The binder covers a mostly helical surface of a VRR-NUC domain-containing protein, where two segments far apart in sequence present a tryptophan, leucines and a methionine among polar and charged side chains. All structures here are computed, and every effect on binding is an estimate drawn from them that no experiment has tested.

Target sequence: MTYEELKEQHNSQSKRSNPKHEESKLQRSCVTWFRLQYPEYVLFAVPNGGYRNVKEAAIMKAEGVLAGVADLFLMLPRKGYSGMFIEMKYGLGKQSNEQIKFQTNSEEQGYKYVVANSLEGFMSEMNSYIR

The starting design is a 74-residue helical minibinder: QSVIERFEKIRKEAMKVIKRVRESDDPEVSEEDKEEITSLQIELVKALVDLDDDPKDEKEQAKKIFRILRDLMQ

Predicted starting complex, target first:
């Protein structure tokens, strides 16, 4: 392995350790696994389009964007629930107050809500819910 | 054969193996076997995501993916 290859490997590892990038990689891993394991069911993401200023935030809110919505939704009724919301968290990440409020509201309306912080945990939640 | 076509072939093979493993979910399977199958599925998913992120080592990643697929078929 040459010095240039070591330098490139180090830069890739530093880039991969970024919390936002790691959470994205975790989410992509979970979605990849789900589509391989359960191709017959619909799992979709609720994209979070960050705003750049208060005018953008107001427009997005008027268009129906809701703070705290979970990252993923499994459109599959099971176990008495109307579907499952999944919030992705990496490492020691915790829910925001808006996410907790959304969780409470969704559970009151008969949805299952889970927080997944690993691929293994995500796999366990999906298998338990679907099987 | 384009990079996209090879990528799709690898994904199709992974889908076949995952389906076969799912259909063989036999209650006679030990907890050690279930843990091994789970570990191999996690390795497969990580390899597929790595291939999407950085395809520069496509041949090596494909070899790793197919090795994992063979292990899942036992």
């Amino acid at each position: 392995m040459t010095y240039e290859e070591l330098k490139e490997q180090h830069n890739s590892q530093s880039k991969r350790s970024n919390p936002k990038h790691e959470e994205s990689k975790l989410q992509r891993s979970c979605v990849t696994w789900f589509r391989l394991q359960y191709p017959e069911y619909v799992l979709f993401a609720v994209p979070n389009g960050g705003y750049r200023n208060v005018k953008e935030a107001a427009i997005m809110k008027a268009e129906g964007v809701l703070a705290g919505v979970a990252d993923l939704f499994l459109m599959l009724p099971r176990k008495g629930y109307s579907g499952m919301f999944i919030e992705m968290k990496y490492g020691l990440g915790k829910q925001s107050n808006e996410q907790i409020k959304f969780q409470t509201n969704s559970e009151e309306q008969g949805y299952k809500y889970v927080v997944a912080n690993s691929l293994e945990g995500f796999m366990s939640e999906m298998n338990s819910y679907i099987r | 054969q384009s990079v996209i076509e090879r990528f799709e072939k690898i994904r199709k093979e992974a889908m076949k193996v995952i389906k076969r493993v799912r259909e063989s979910d036999d209650p006679e399977v030990s907890e050690e076997d279930k843990e091994e199958i789970t570990s191999l599925q996690i390795e497969l998913v990580k390899a597929l995501v790595d291939l999407d992120d950085d395809p520069k080592d496509e041949k090596e990643q494909a070899k790793k993916i197919f090795r994992i697929l063979r292990d899942l078929m036992q």

Each round makes one or two swaps in the incumbent, the best design so far, and is judged against it. The first incumbent is the starting design, which cannot be placed on the target with confidence.

Round 1 makes the binder swaps R22->L in helix 1 and V49->Q in helix 2, and ranks worse. One removes a positive charge and the other makes a small nonpolar side chain polar. Neither design has a dependable pose, so contacts cannot explain the result.

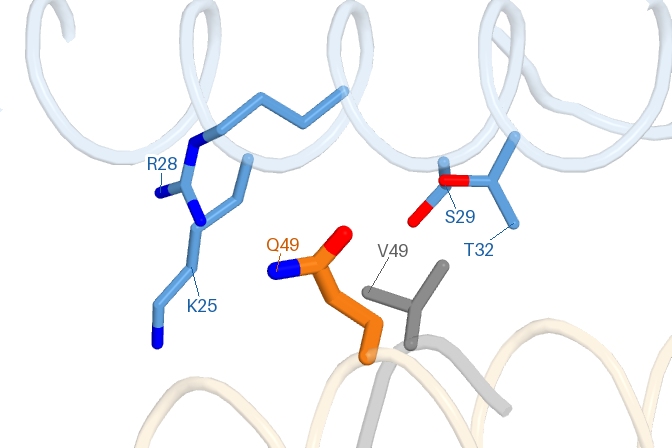
The binder swap V49->Q with target K25, R28, S29 and T32, showing the old side chain in gray, the new one in orange and target residues in blue. Each close-up shows one of several predicted models, with close polar atoms joined by dashes; the text follows the consensus of the predictions, so the two can differ.

In round 2, Q41->H and I42->R together rank worse. These neighbors in helix 2 exchange an amide for an imidazole ring and a branched hydrocarbon for a long cation. Placement is uncertain before and after, leaving the cause open.

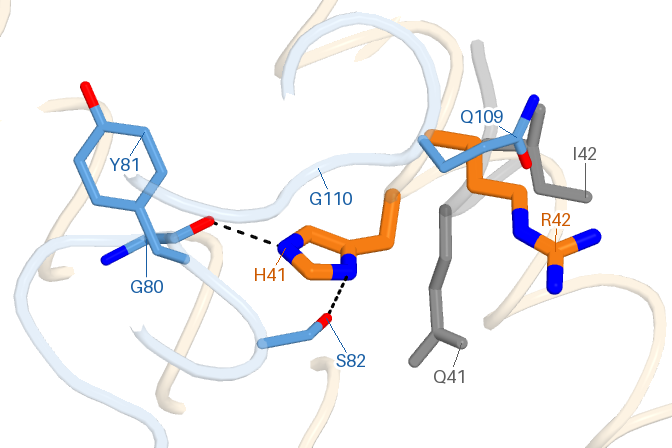
I42->R and Q41->H with target G80, Y81, S82, Q109 and G110, the old binder laid onto the new pose.

Round 3 tries M15->A alone in helix 1, and the variant ranks better, becoming the incumbent. The binder now takes a defined pose in which A15 just grazes target L36. Since alanine contributes so little contact, the gain may come from removing a methionine that hindered this particular arrangement.

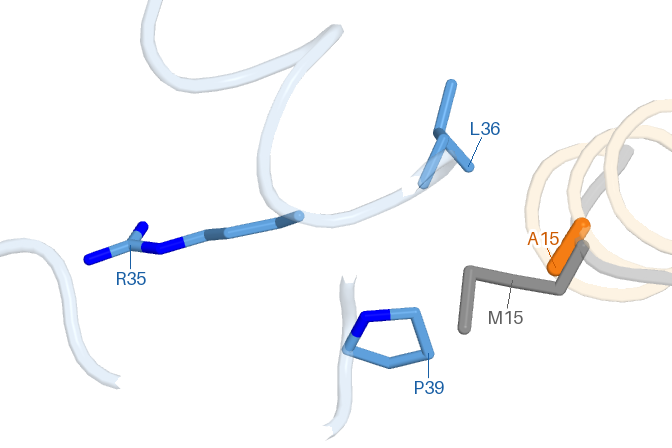
M15->A with target R35, L36 and P39.

With R22->I, round 4 ranks worse. Binder R22 forms a hydrogen bond to the backbone of target Q37 and a salt bridge with target E40; isoleucine can do neither and only brushes target R131. The pose shifts, so that binder K19 pairs with target E40 and binder Q41 packs against and hydrogen-bonds to target W33, while binder I18 leaves target L36. The new contacts apparently do not repay those lost.

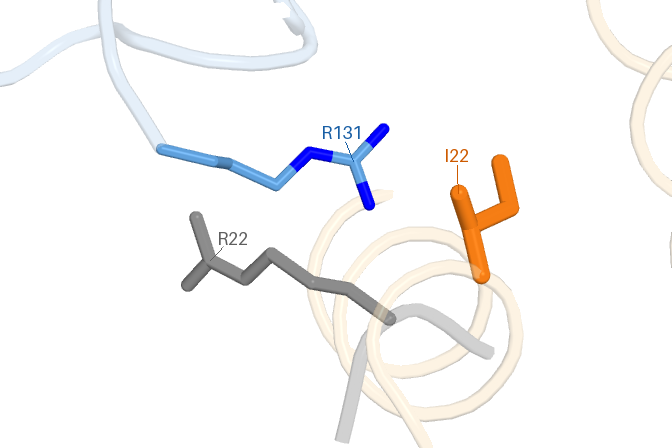
R22->I with target R131, the old binder laid onto the new pose.

Round 5 combines I42->E and D50->N in helix 2 and ranks far worse. In the incumbent, I42 rests against target L119, E120 and M123, and D50 forms a salt bridge with target K25. The variant has no reliable placement. Putting a carboxylate beside hydrophobic and acidic residues is probably costly, as is neutralizing one partner of an ion pair, but the two effects cannot be separated.

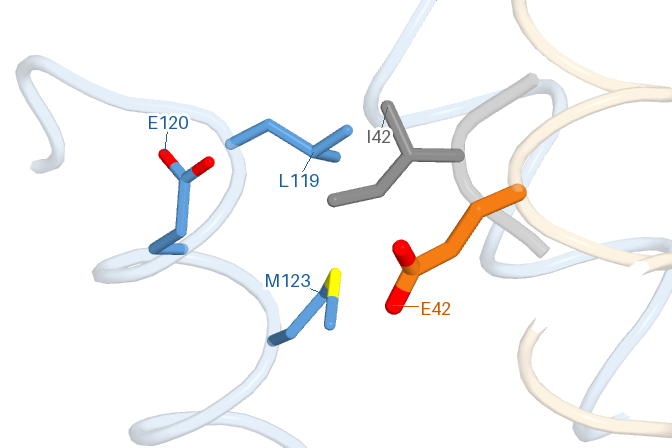
I42->E with target L119, E120 and M123.

L48->I and D50->Y, the swaps of round 6, give a worse ranking. Binder L48 lies against target T32, and isoleucine moves its branch point closer to the backbone, while tyrosine lacks the charge that D50 offers target K25. Either change could explain why the pose becomes uncertain.

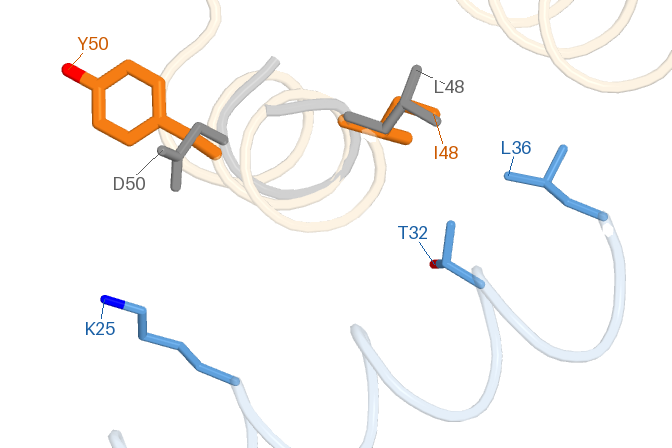
L48->I and D50->Y with target K25, T32 and L36.

Round 7 introduces two aromatic rings, R22->F and Q41->Y, and comes out worse. Phenylalanine cannot reproduce the arginine's polar bonds to target Q37 and E40. Binder Q41 only skims target W33, Q37 and M123, and whether tyrosine could reach them more fully is unknown, because the variant does not dock convincingly.

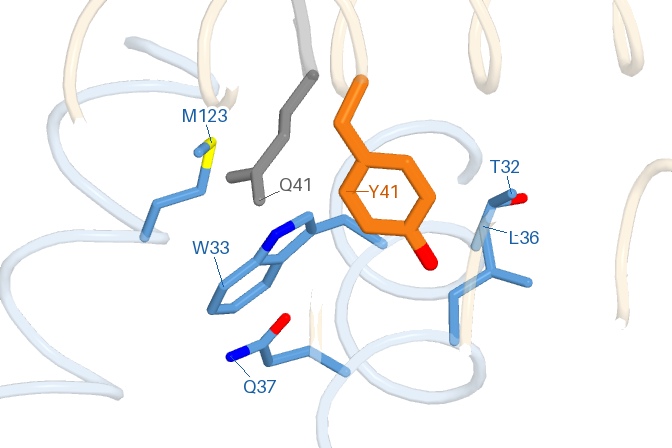
Q41->Y with target T32, W33, L36, Q37 and M123, the variant laid onto the earlier design's pose.

In round 8, A15->I with V45->Q ranks far worse. Binder V45 nestles among target S29, T32, W33 and L119, touching both segments of the site, whereas A15 hardly meets target L36. A longer, polar glutamine in that enclosed spot is a plausible reason the defined pose disappears, although the isoleucine may contribute.

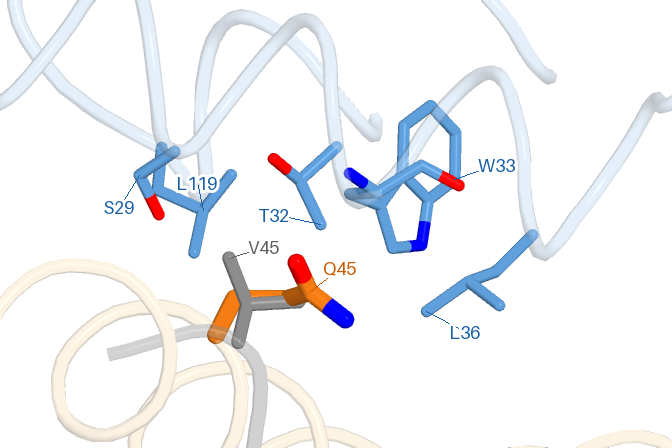
V45->Q with target S29, T32, W33, L36 and L119.

Pairing R22->L with I42->Y in round 9 also ranks far worse. No trustworthy pose remains. Leucine gives up the polar bonds of binder R22, and tyrosine may be too bulky for the place that isoleucine fills against target L119, E120 and M123.

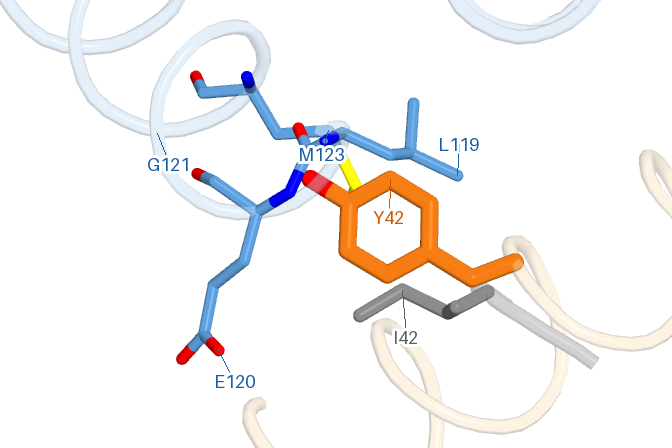
I42->Y with target L119, E120, G121 and M123, the variant laid onto the earlier design's pose.

Round 10 tests A15->L and I42->E, and the ranking is far worse. The swaps alter a marginal contact with target L36 and the packing against target L119, E120 and M123, and the binder's position is again unresolved. Glutamate at binder position 42 has now accompanied two large losses with different partners, which suggests that this patch disfavors an acid.

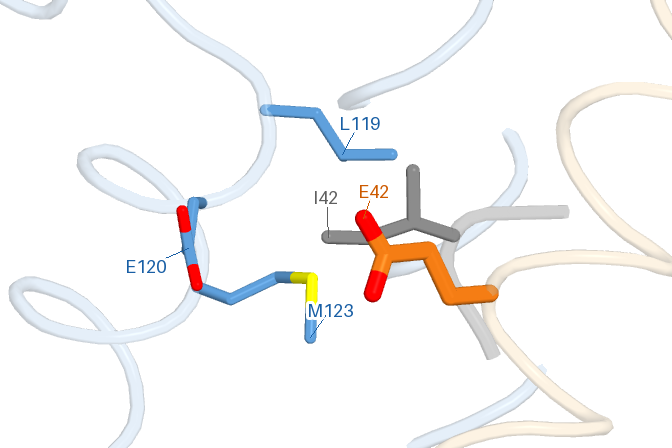
I42->E with target L119, E120 and M123.

Round 11, A15->M plus E35->K, ranks worse. Binder E35, in helix 2, has no persistent target contact, and the methionine replaces an alanine at the edge of target L36. Placement becomes as doubtful as at the start, consistent with undoing round 3, though the charge reversal could matter too.

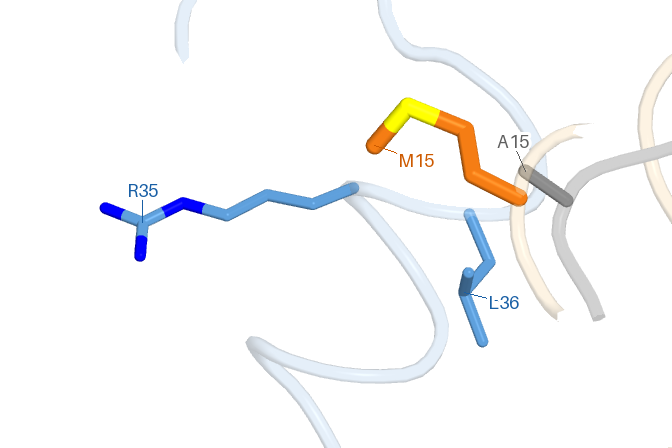
A15->M with target R35 and L36.

Round 12 makes K46->Y in helix 2 and K64->Q in helix 3; the variant ranks far better, and both swaps are carried forward. Neither lysine holds a steady target contact, nor does the new Q64, but Y46 lies against target S29 and L119. Its ring plausibly extends the nonpolar face formed by binder I42 and V45, although neither swap is tested alone.

The pose also shifts. In binder helix 3, K63 now meets target L36, and F66 meets target W33 and L36. In helix 1, I18 leaves target L36 and R22 loses its bonds to target Q37 and E40, so those bonds seem to matter only in the earlier pose.

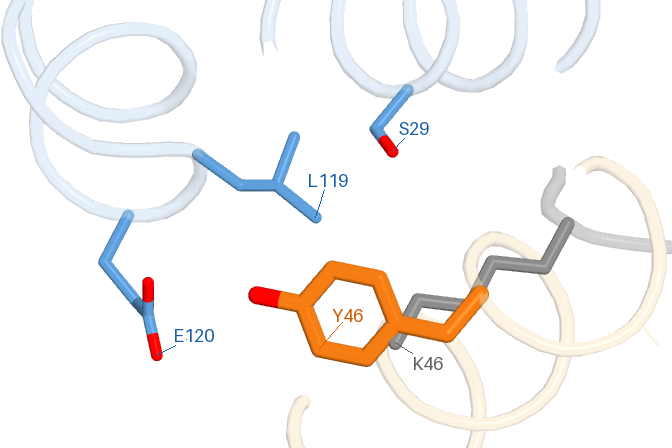
K46->Y with target S29, L119 and E120.

In round 13, P55->Y in a binder loop and Q61->E in helix 3 rank better and join the incumbent. Neither position touches the target consistently before or after, so the contacts do not account for the gain.

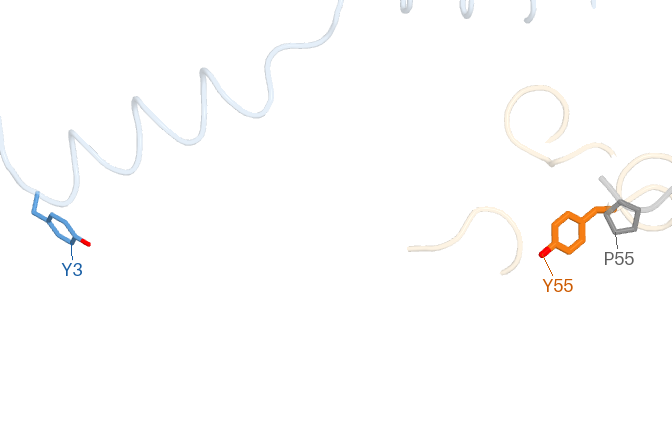
P55->Y with target Y3.

A15->F in round 14 leaves the ranking about the same, and the incumbent keeps its alanine. Neither side chain has a lasting target contact in this pose. Tolerance of a large ring suggests that any benefit of a small residue here belongs to the earlier arrangement.

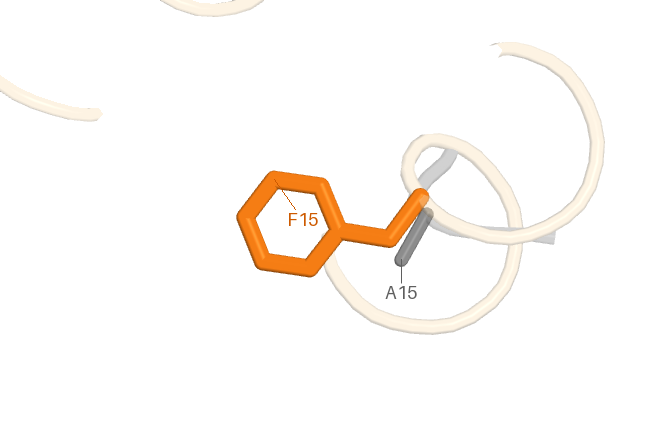
A15->F, with no target residue close enough to be drawn.

Round 15 brings Q41->L and R67->F, which rank worse. Binder position 41 loses a faint contact with target Q37, while position 67, in helix 3, goes from brushing target L36 to packing against it. That added packing is not enough to improve the design, and the contacts give no clear reason for the decline.

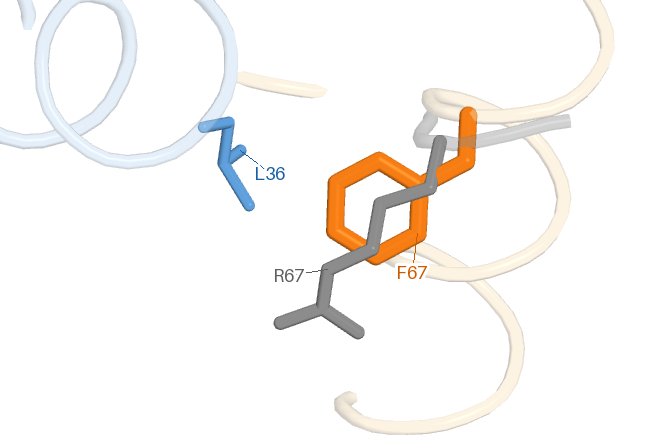
R67->F with target L36.

With L48->I and F66->L, round 16 ranks far worse. Binder I48 still meets target T32, as the leucine does. Binder F66, however, spans target W33, L36 and Q37, whereas L66 reaches only L36, and new packing of binder R67 against that same leucine does not compensate. Loss of the broad aromatic ring is the likelier cause, but L48->I also appears in round 6 and cannot be cleared.

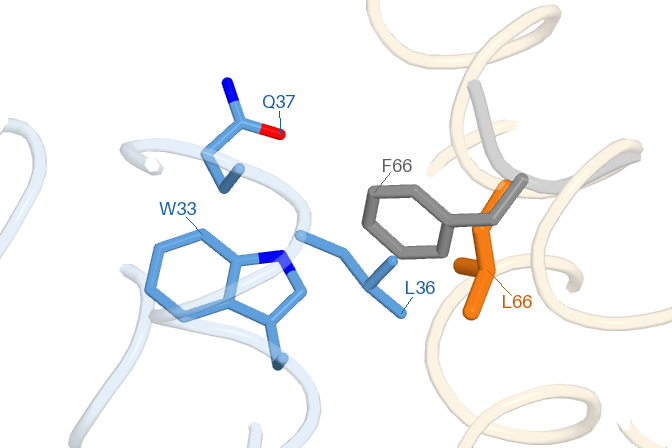
F66->L with target W33, L36 and Q37.

The best design overall is the incumbent from round 13, which carries M15->A, K46->Y, P55->Y, Q61->E and K64->Q. It ranks far better than the start and has a confidently predicted interface.

Final sequence: QSVIERFEKIRKEAAKVIKRVRESDDPEVSEEDKEEITSLQIELVYALVDLDDDYKDEKEEAKQIFRILRDLMQ

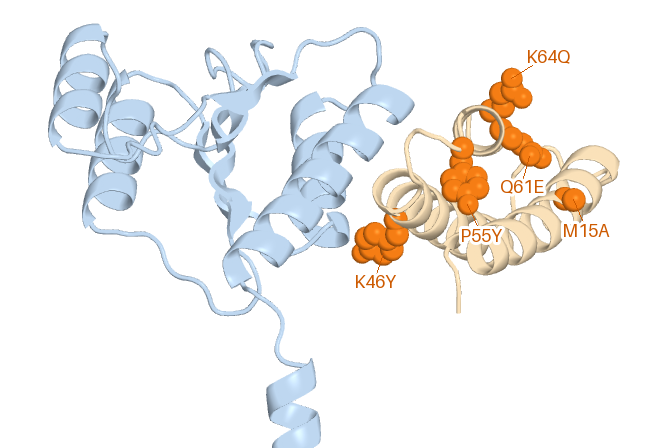
The whole final complex, with the target in pale blue, the binder in pale orange and side chains that differ from the start as orange spheres.

Against this target, the predictions favor an interface carried by binder helices 2 and 3. Helix 2 offers compact hydrophobic side chains, with I42 against target L119, E120 and M123 and V45 among target S29, T32, W33 and L119, beside an aromatic Y46 over target S29 and L119. Binder L48 covers target T32, binder V49 covers target R28 and S29, and the acidic binder D50 pairs with target K25. In helix 3, the favored arrangement lays the ring of F66 across target W33, L36 and Q37, flanked by long side chains: binder K63 packs against target L36, and binder R70 hydrogen-bonds to that residue's backbone while resting on target Q37.

The changes to avoid, all inferred from paired swaps, are a charge or a bulky ring at binder position 42, a polar side chain at 45, loss of the acid at 50 and replacement of the ring at 66 with a smaller aliphatic group. Extra hydrophobicity at the peripheral positions 41 and 67, tried together, brings no predicted benefit.